Minibinder variants against a halobacterial PD-(D/E)XK protein

The target is a PD-(D/E)XK endonuclease-like domain-containing protein from Halobacteria.

Target sequence: MSRTEYATAAHYEYDKQLARAAIEAYFSTGPGLDHVRGSILTEVELECERDGIFLHGYADNVVRTDDGLQIIDYKPSVRYELSTSDRAKEKLREHLAGEDYHPRIVKSAIQVATYIEGIQNTSVYEPGMEVVFTYYGLLANTDLEKSTAGVRPRVSGYGRDVEETYYSEEETIWGLIQRAHDGIRENNFEPIQWDAIRENACDRCDYRSMCTDALAEEVQF

Starting binder sequence: MEEVLEILRSLEPEAGPMARRLIRYFRRLIRAAESDRGVRVLARLALIFLIAVELPEATEEDFEEAARRFRESPRGAFDWLRRQRRARAR

Structure prediction before any mutation:
Amino acid sequence: MSRTEYATAAHYEYDKQLARAAIEAYFSTGPGLDHVRGSILTEVELECERDGIFLHGYADNVVRTDDGLQIIDYKPSVRYELSTSDRAKEKLREHLAGEDYHPRIVKSAIQVATYIEGIQNTSVYEPGMEVVFTYYGLLANTDLEKSTAGVRPRVSGYGRDVEETYYSEEETIWGLIQRAHDGIRENNFEPIQWDAIRENACDRCDYRSMCTDALAEEVQF
Amino acid sequence: MEEVLEILRSLEPEAGPMARRLIRYFRRLIRAAESDRGVRVLARLALIFLIAVELPEATEEDFEEAARRFRESPRGAFDWLRRQRRARAR
């Protein structure tokens, strides 16, 4: 039995268990029915402007809650997205100061700003409503469990509310927005994600290069 | 509702075993949905899961491209997935 054949079989069994676990987590123990039944807008365009900078994006789902509105962005994984942690806040500040390079969380923070400010420009918003922004990681909190049959995921399914981080880091995030805007005006079009491409593209050097499928199923999400 | 159900069913002949299982699950959920918005949310989720399973080398850009196409039409996004699967088949 070849190593390739075994790895392929293990990836196949893992994908099957992962998909089932994620569906069950979202709908059986998670917020899935509330998200589906409470939806008032889908694929909605959100726009905002501040200090001459125009931002635009599309929200996957908006749900009416008792206290206002919840904007939900569905992703396979929330690993690189904004969070409530002190480390996430540090990453934003490091990036703005030029002390380190964190393009994925910065992209996420700009998205959060766009949607939170943009929803306030819609007809469904009324002053006084609370706005919650939730990243829902369909495959988030995936844990690995080793067994005699191979690696096996456990998925808890997980919504991450990040609006409080936005407000606490608002000045930093708008500084990052200004910096990105200034780069566009100066016609500096190098993709901001080049470092991410280098990390993901490249060098197949071991068993991990086969894990593109597993990373898509197991780690990223 | 009927359009999304037909779109998902049309993917089954070329889908791998895991994707067929996902298609069956989502078709069941969609039949139980009580609103067009609920169907659209379920279709969006189905697209994400199917990309993850059918395009093992999918990048963040691929998921973003799919999202853009889905905003225009669910059929367009699933057609894109089918084309990408064929183009990347190995």
């Amino acid at each position: 039995m070849s190593r390739t054949e075994y790895a392929t079989a293990a990836h196949y069994e893992y994908d099957k268990q992962l998909a089932r676990a994620a569906i069950e987590a979202y709908f059986s123990t998670g917020p899935g029915l509330d998200h589906v039944r409470g939806s008032i807008l889908t694929e909605v365009e959100l726009e905002c402007e501040r200090d001459g900078i125009f931002l635009h994006g599309y929200a996957d789902n908006v749900v009416r809650t008792d206290d206002g509105l919840q904007i939900i962005d569905y992703k396979p994984s929330v690993r690189y997205e904004l969070s409530t942690s002190d480390r996430a806040k540090e990453k934003l500040r490091e990036h703005l100061a030029g002390e380190d390079y964190h393009p994925r969380i910065v992209k996420s923070a700009i998205q959060v700003a766009t949607y939170i400010e943009g929803i306030q420009n819609t007809s469904v918003y009324e002053p006084g409503m609370e706005v919650v922004f939730t990243y829902y990681g369909l495959l988030a909190n995936t844990d690995l469990e080793k067994s005699t049959a191979g690696v096996r995921p456990r998925v808890s399914g997980y919504g991450r509310d990040v609006e409080e981080t936005y407000y606490s880091e608002e000045e930093t995030i708008w500084g990052l927005i200004q910096r990105a805007h200034d780069g566009i005006r100066e016609n500096n079009f190098e993709p901001i994600q080049w470092d991410a491409i280098r990390e993901n593209a490249c060098d197949r050097c071991d068993y991990r290069s086969m894990c593109t499928d597993a990373l898509a199923e197991e780690v990223q999400f | 509702m009927e359009e999304v159900l037909e779109i998902l069913r049309s993917l089954e002949p070329e889908a791998g075993p895991m994707a067929r299982r996902l298609i069956r699950y989502f078709r069941r959920l969609i039949r139980a949905a009580e609103s067009d918005r609920g169907v659209r949310v379920l279709a969006r989720l189905a697209l994400i899961f199917l990309i993850a399973v059918e395009l093992p080398e999918a990048t963040e850009e691929d998921f973003e491209e799919a999202a853009r196409r889905f905003r225009e039409s669910p059929r367009g996004a699933f057609d894109w997935l089918r084309r990408q699967r064929r183009a990347r088949a190995r």

All structures and binding outcomes here are computational predictions, and none has been measured.

Round 1. The starting binder, as the current lead, receives A33T+V41A. Its loop residue A33 has no consistent target contact, while V41 on helix 3 rests against target Y74. In this variant, the predicted hold on the target is weaker. No reliable bound arrangement emerges. Alanine may leave too little nonpolar surface against Y74, though the two mutations are not separated.

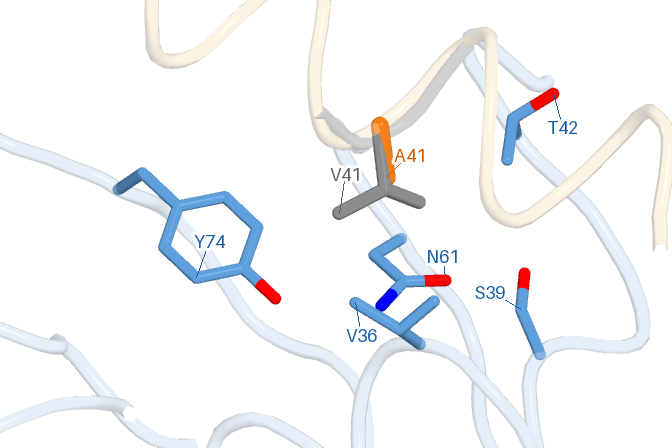
V41A near target V36, N61 and Y74, with the variant laid onto the earlier pose (old side chain gray, new one orange, target residues blue). Throughout, dashed lines are the polar contacts of just the one model drawn; the text counts only contacts that most of the models share.

Round 2. Y25L replaces a helix 2 tyrosine that lies against target I23. Built from the current lead, the variant is computed to be the weaker binder. Its placement on the target is uncertain. Leucine is hydrophobic too, but perhaps cannot cover I23 as the broad ring does.

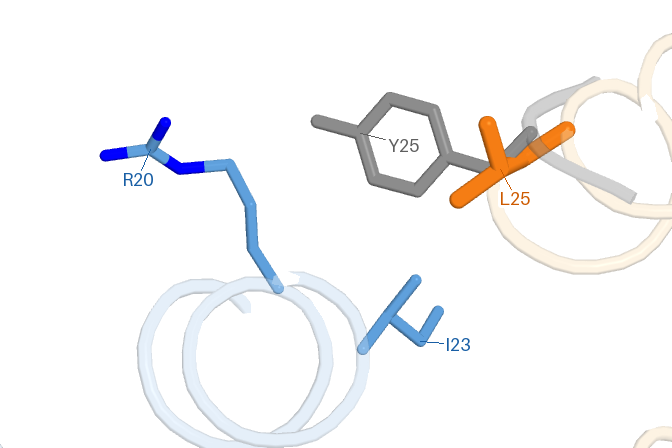
Y25L beside target R20 and I23.

Round 3. P17F+R44N changes a helix 2 proline touching target Y12 and a helix 3 arginine that forms a salt bridge with target D60. Predicted affinity declines from the current lead. The complex is not modelled with confidence. Short, neutral asparagine cannot keep the salt bridge, a plausible cost, although the bulky phenylalanine may also contribute.

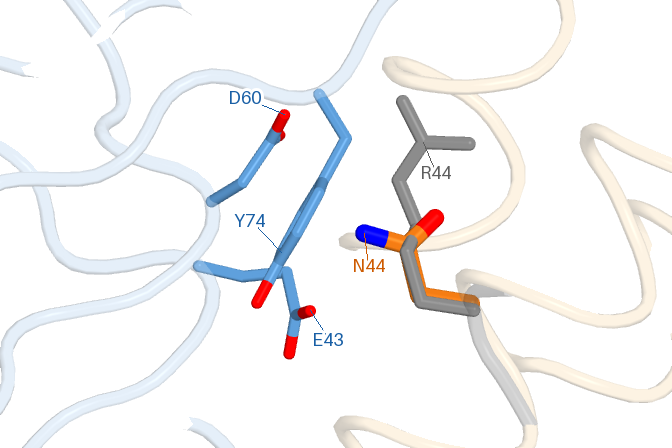
R44N with target E43, D60 and Y74.

Round 4. M18A+F63Y alters a helix 2 methionine lying across target D15, K16 and A19, and a helix 4 phenylalanine against target P76. The computed binding call is a large gain, and the variant becomes the current lead. Binder A18 touches only D15, while Y63 keeps a ring on P76. A smaller residue may let helix 2 seat more comfortably, or the added hydroxyl may suit the surroundings of P76. Neither mutation can be credited alone.

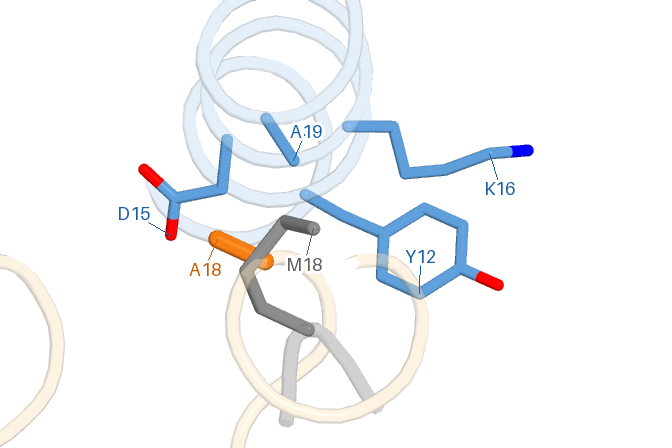
M18A among target Y12, D15, K16 and A19.

Round 5. The mutations are R37Y+Y63V. Binder R37, on helix 3, hydrogen-bonds to the backbone of target S39 and touches target I40, while binder Y63 covers target P76. Modelled binding worsens greatly. The new tyrosine spreads over target S39, I40, L41 and T42, but the valine finds no steady partner, and binder F49 leaves target L139. Aromatic rings stack well on proline, so losing that pairing may be part of the cost.

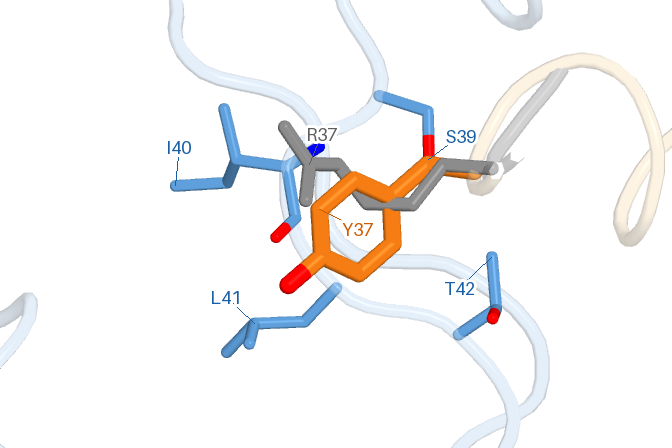
R37Y along target S39, I40, L41 and T42.

Round 6. L29W+Y63L replaces the helix 2 leucine against target F27 and the tyrosine on target P76. The variant is expected to bind far less tightly than the current lead. The tryptophan still meets F27, but the new leucine only grazes P76, and the binder shifts position. Extra bulk at binder position 29, the missing ring at 63, or both could be responsible.

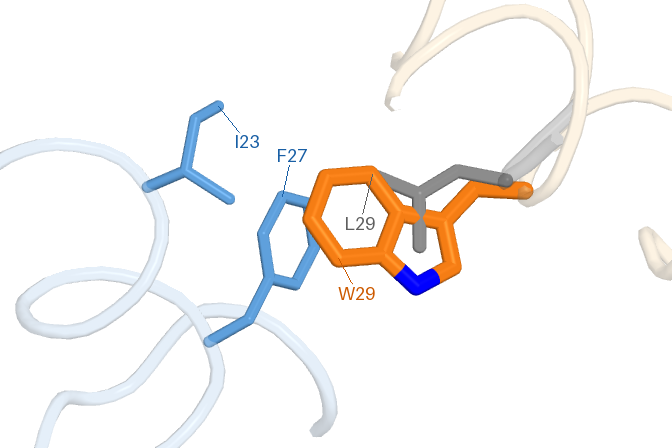
L29W near target I23 and F27.

Round 7. A18N+A52D changes two alanines, the first touching target D15 and the second, on helix 3, just brushing target L139. The binder's predicted hold on the target is weaker. Binder N18 now meets target K16, and D52 lies against L139. Binder V41 gains contact with target N61, while binder P17 loses target Y12. Asparagine may nudge helix 2 aside, and a carboxylate is probably a poor neighbour for leucine.

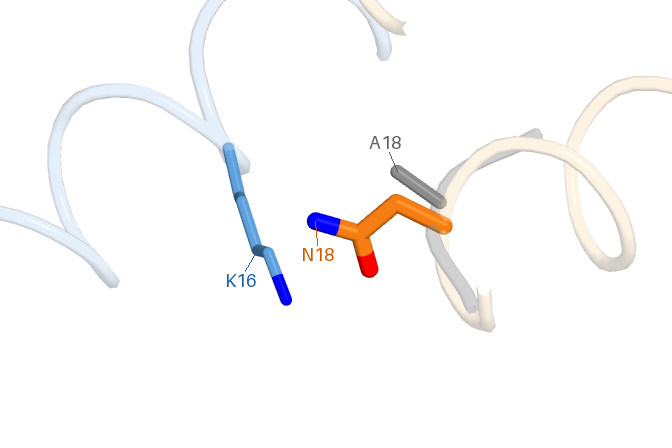
A18N beside target K16, with the old binder laid onto the new pose.

Round 8. L42F+F70K replaces a helix 3 leucine against target F27 and V36, and a helix 4 phenylalanine against target E43. The variant is predicted to bind about as well as the current lead and is not carried forward. Binder F42 keeps both partners, and K70 forms a salt bridge with E43. Binder R37 adds contact with target L41 and T42, and binder R40 hydrogen-bonds to T42. However, binder L22 and L29 lose target I23 and F27, so the gains and losses may cancel.

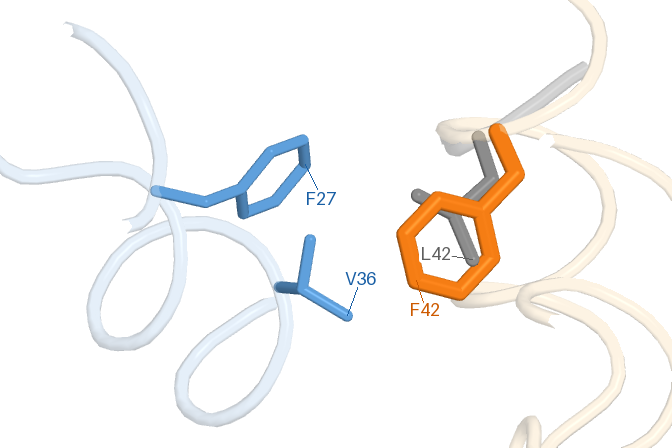
L42F with target F27 and V36.

Round 9. P17Q+V41I changes the proline on target Y12 and a valine that now only skims target V36, S39, T42, N61 and Y74. Computed affinity falls below that of the current lead. Binder Q17 touches Y12 and hydrogen-bonds to it, and I41 settles against V36, T42, N61 and Y74. Binder R37 and L45 also gain contacts, while binder L42 loses target V36. These mostly richer contacts do not explain the decline.

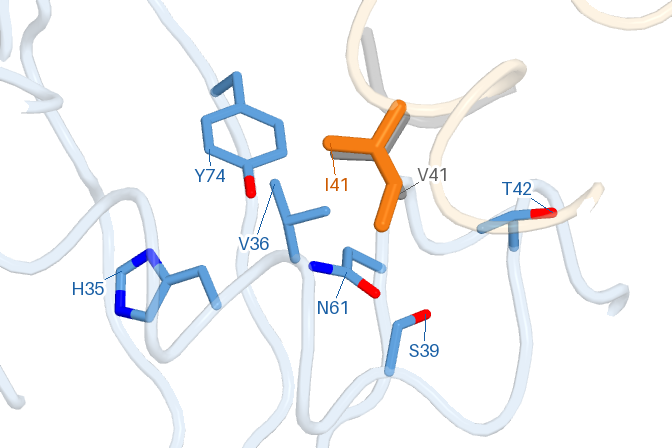
V41I among target V36, T42, N61 and Y74.

Round 10. P17E+R40L replaces the proline against target Y12 and a helix 3 arginine lying on target T42 and E43. The predicted binding call is a large loss. No dependable pose results. Glutamate may be repelled by nearby target D15, and leucine removes a positive charge beside the acidic E43, but their shares are unknown.

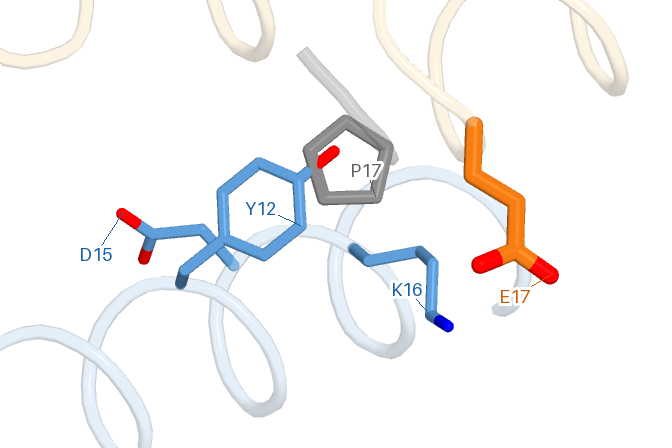
P17E near target Y12, D15 and K16.

Round 11. V41L+L45P alters the valine loosely touching target V36, Y74 and their neighbours, and a helix 3 leucine nestled among target Y26, Y74 and L138. Binding worsens sharply in the prediction. The binder cannot be placed with confidence. Proline is the likelier cause, since it breaks a helix's backbone hydrogen bonding and removes leucine's hydrophobic reach, but V41L is not tested alone.

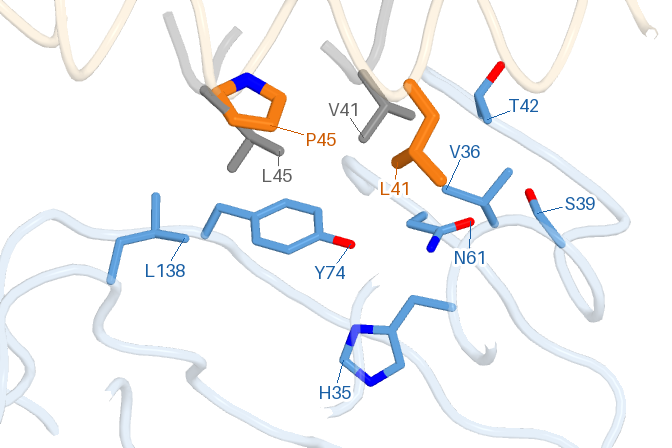
V41L+L45P with target V36, N61, Y74 and L138.

Round 12. I48V shortens a helix 3 isoleucine that sits against target Y74 and L138. The variant is expected to bind much less tightly than the current lead. It yields no trustworthy bound structure. Only one carbon is removed, which suggests that this hydrophobic patch needs isoleucine's full length.

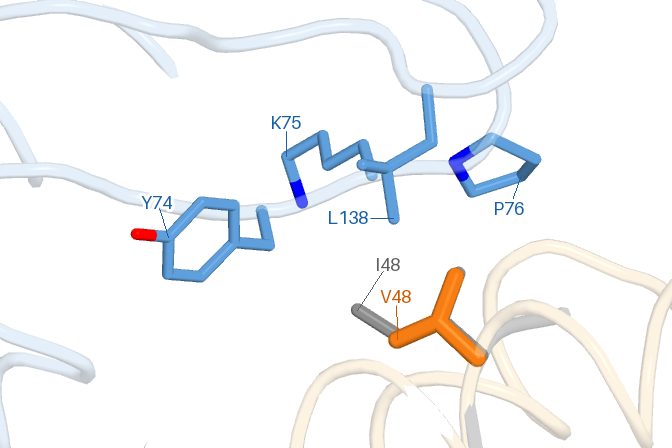
I48V beside target Y74, P76 and L138.

Round 13. R37E+V41I reverses the charge of the arginine at target S39 and I40, and enlarges the valine skimming target V36, N61, Y74 and nearby residues. The variant is modelled as the stronger binder and becomes the current lead. Binder E37 lies on S39 and I40, while I41 makes firmer contact with V36, N61 and Y74. Better filling may help. Yet V41I is also in the losing pair of round 9, so its companion mutation appears to matter.

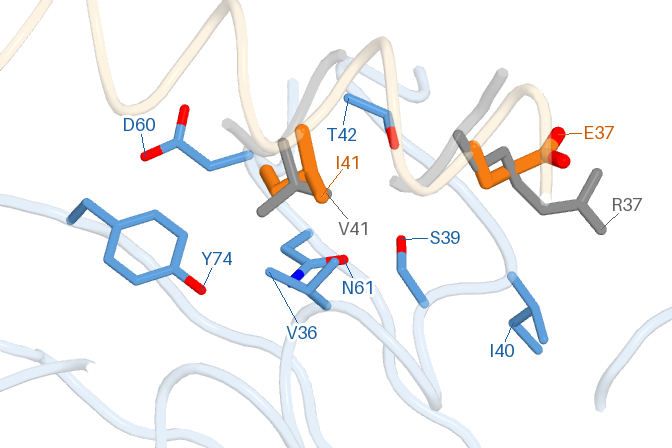
R37E+V41I with target V36, S39, I40, N61 and Y74.

Round 14. E37Y+R71I replaces the glutamate on target S39 and I40, and a helix 4 arginine that touches target Y58 and forms a salt bridge with target E43. Predicted affinity drops far below the current lead's. Binder Y37 covers target S39 through T42 and hydrogen-bonds to the I40 backbone, while binder I71 keeps only Y58. Binder R44 also loses its bridge to E43, though R40 gains one, and binder I41 leaves target V36 and Y74. Disturbed charge pairing and packing probably outweigh anything the tyrosine adds.

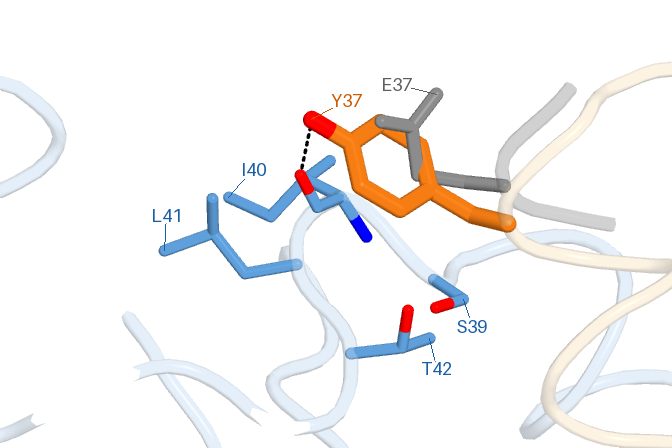
E37Y along target S39, I40, L41 and T42.

Round 15. L29W, now alone, enlarges the leucine against target F27. The computed hold on the target is far weaker. The tryptophan reaches target L33 as well as F27. Binder F26 gains target I23 and binder E37 gains target L41, while binder R71 no longer lies against target E43. The contacts give no clear explanation, though the large ring may strain the fit. This mutation could account for the loss in round 6 even without Y63L.

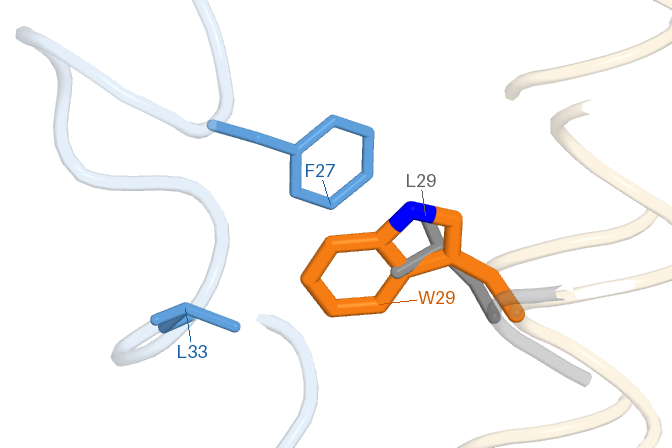
L29W beside target F27 and L33.

Round 16. R21E reverses the charge of a helix 2 arginine that touches target R20 and is also near target K16. Modelled binding improves, and the variant becomes the current lead. Binder E21 rests on K16 and forms a salt bridge with R20. Binder E37 adds contact with target L41 and hydrogen bonds to the side chain and backbone of target T42, while binder I41 loses target Y74. The likely reason is that repulsion between positive charges gives way to attraction.

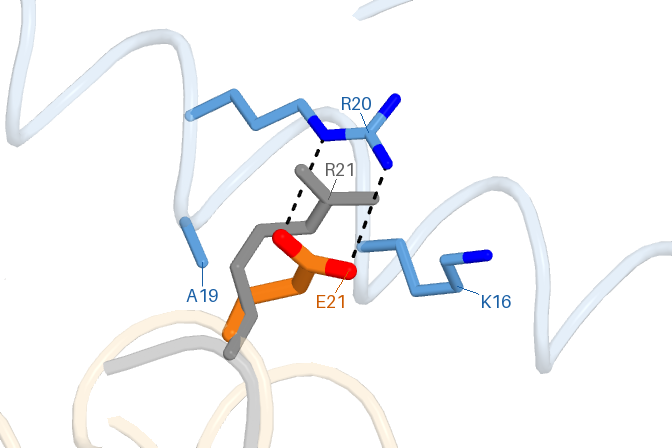
R21E with target K16, A19 and R20.

The best design of the series carries M18A+R21E+R37E+V41I+F63Y. Its interface is confidently modelled, and it is predicted to bind far better than the start.

Final binder sequence: MEEVLEILRSLEPEAGPAARELIRYFRRLIRAAESDEGVRILARLALIFLIAVELPEATEEDYEEAARRFRESPRGAFDWLRRQRRARAR

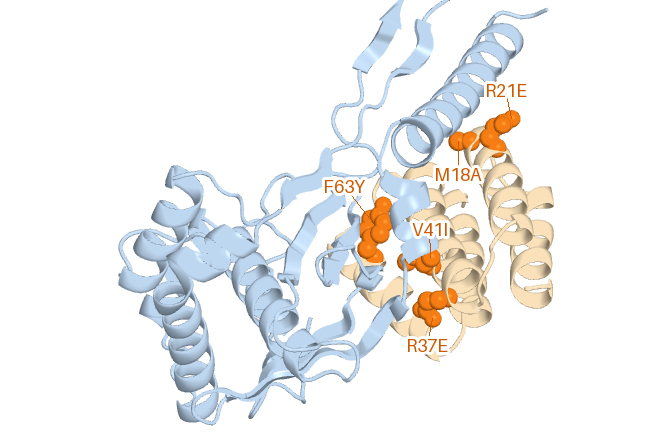
The whole final complex, with the target pale blue, the binder pale orange and the side chains that differ from the start as orange spheres.

The predictions favor a closely fitted hydrophobic centre on binder helix 3. There, L45, I48 and F49 cover target A22, Y26, Y74 and L138, while binder I41 and L42 meet target V36. On helix 2, binder L22, Y25, F26 and L29 extend this surface over target A19, I23 and F27. Single mutations support isoleucine over valine at 48, tyrosine over leucine at 25 and leucine over tryptophan at 29.

Around this centre, the predictions favor complementary charges, most clearly an acid at binder position 21 facing target K16 and R20. The final model also pairs binder R44 with target E43 and D60, binder R71 with target E43, and binder E60 and E64 with target K107. Evidence from paired mutations, which is less certain, favors a binder with proline at 17, alanine at 18, glutamate at 37, arginine at 40, isoleucine at 41 and an aromatic ring at 63 against target P76.

The predictions disfavor positive charge opposite target K16 and R20, a trimmed side chain at binder position 48 and an oversized one at 29. More tentatively, they argue against proline within helix 3, tyrosine at 37 and removing the arginines near target E43 and D60. Added contacts alone are no assurance of tighter predicted binding.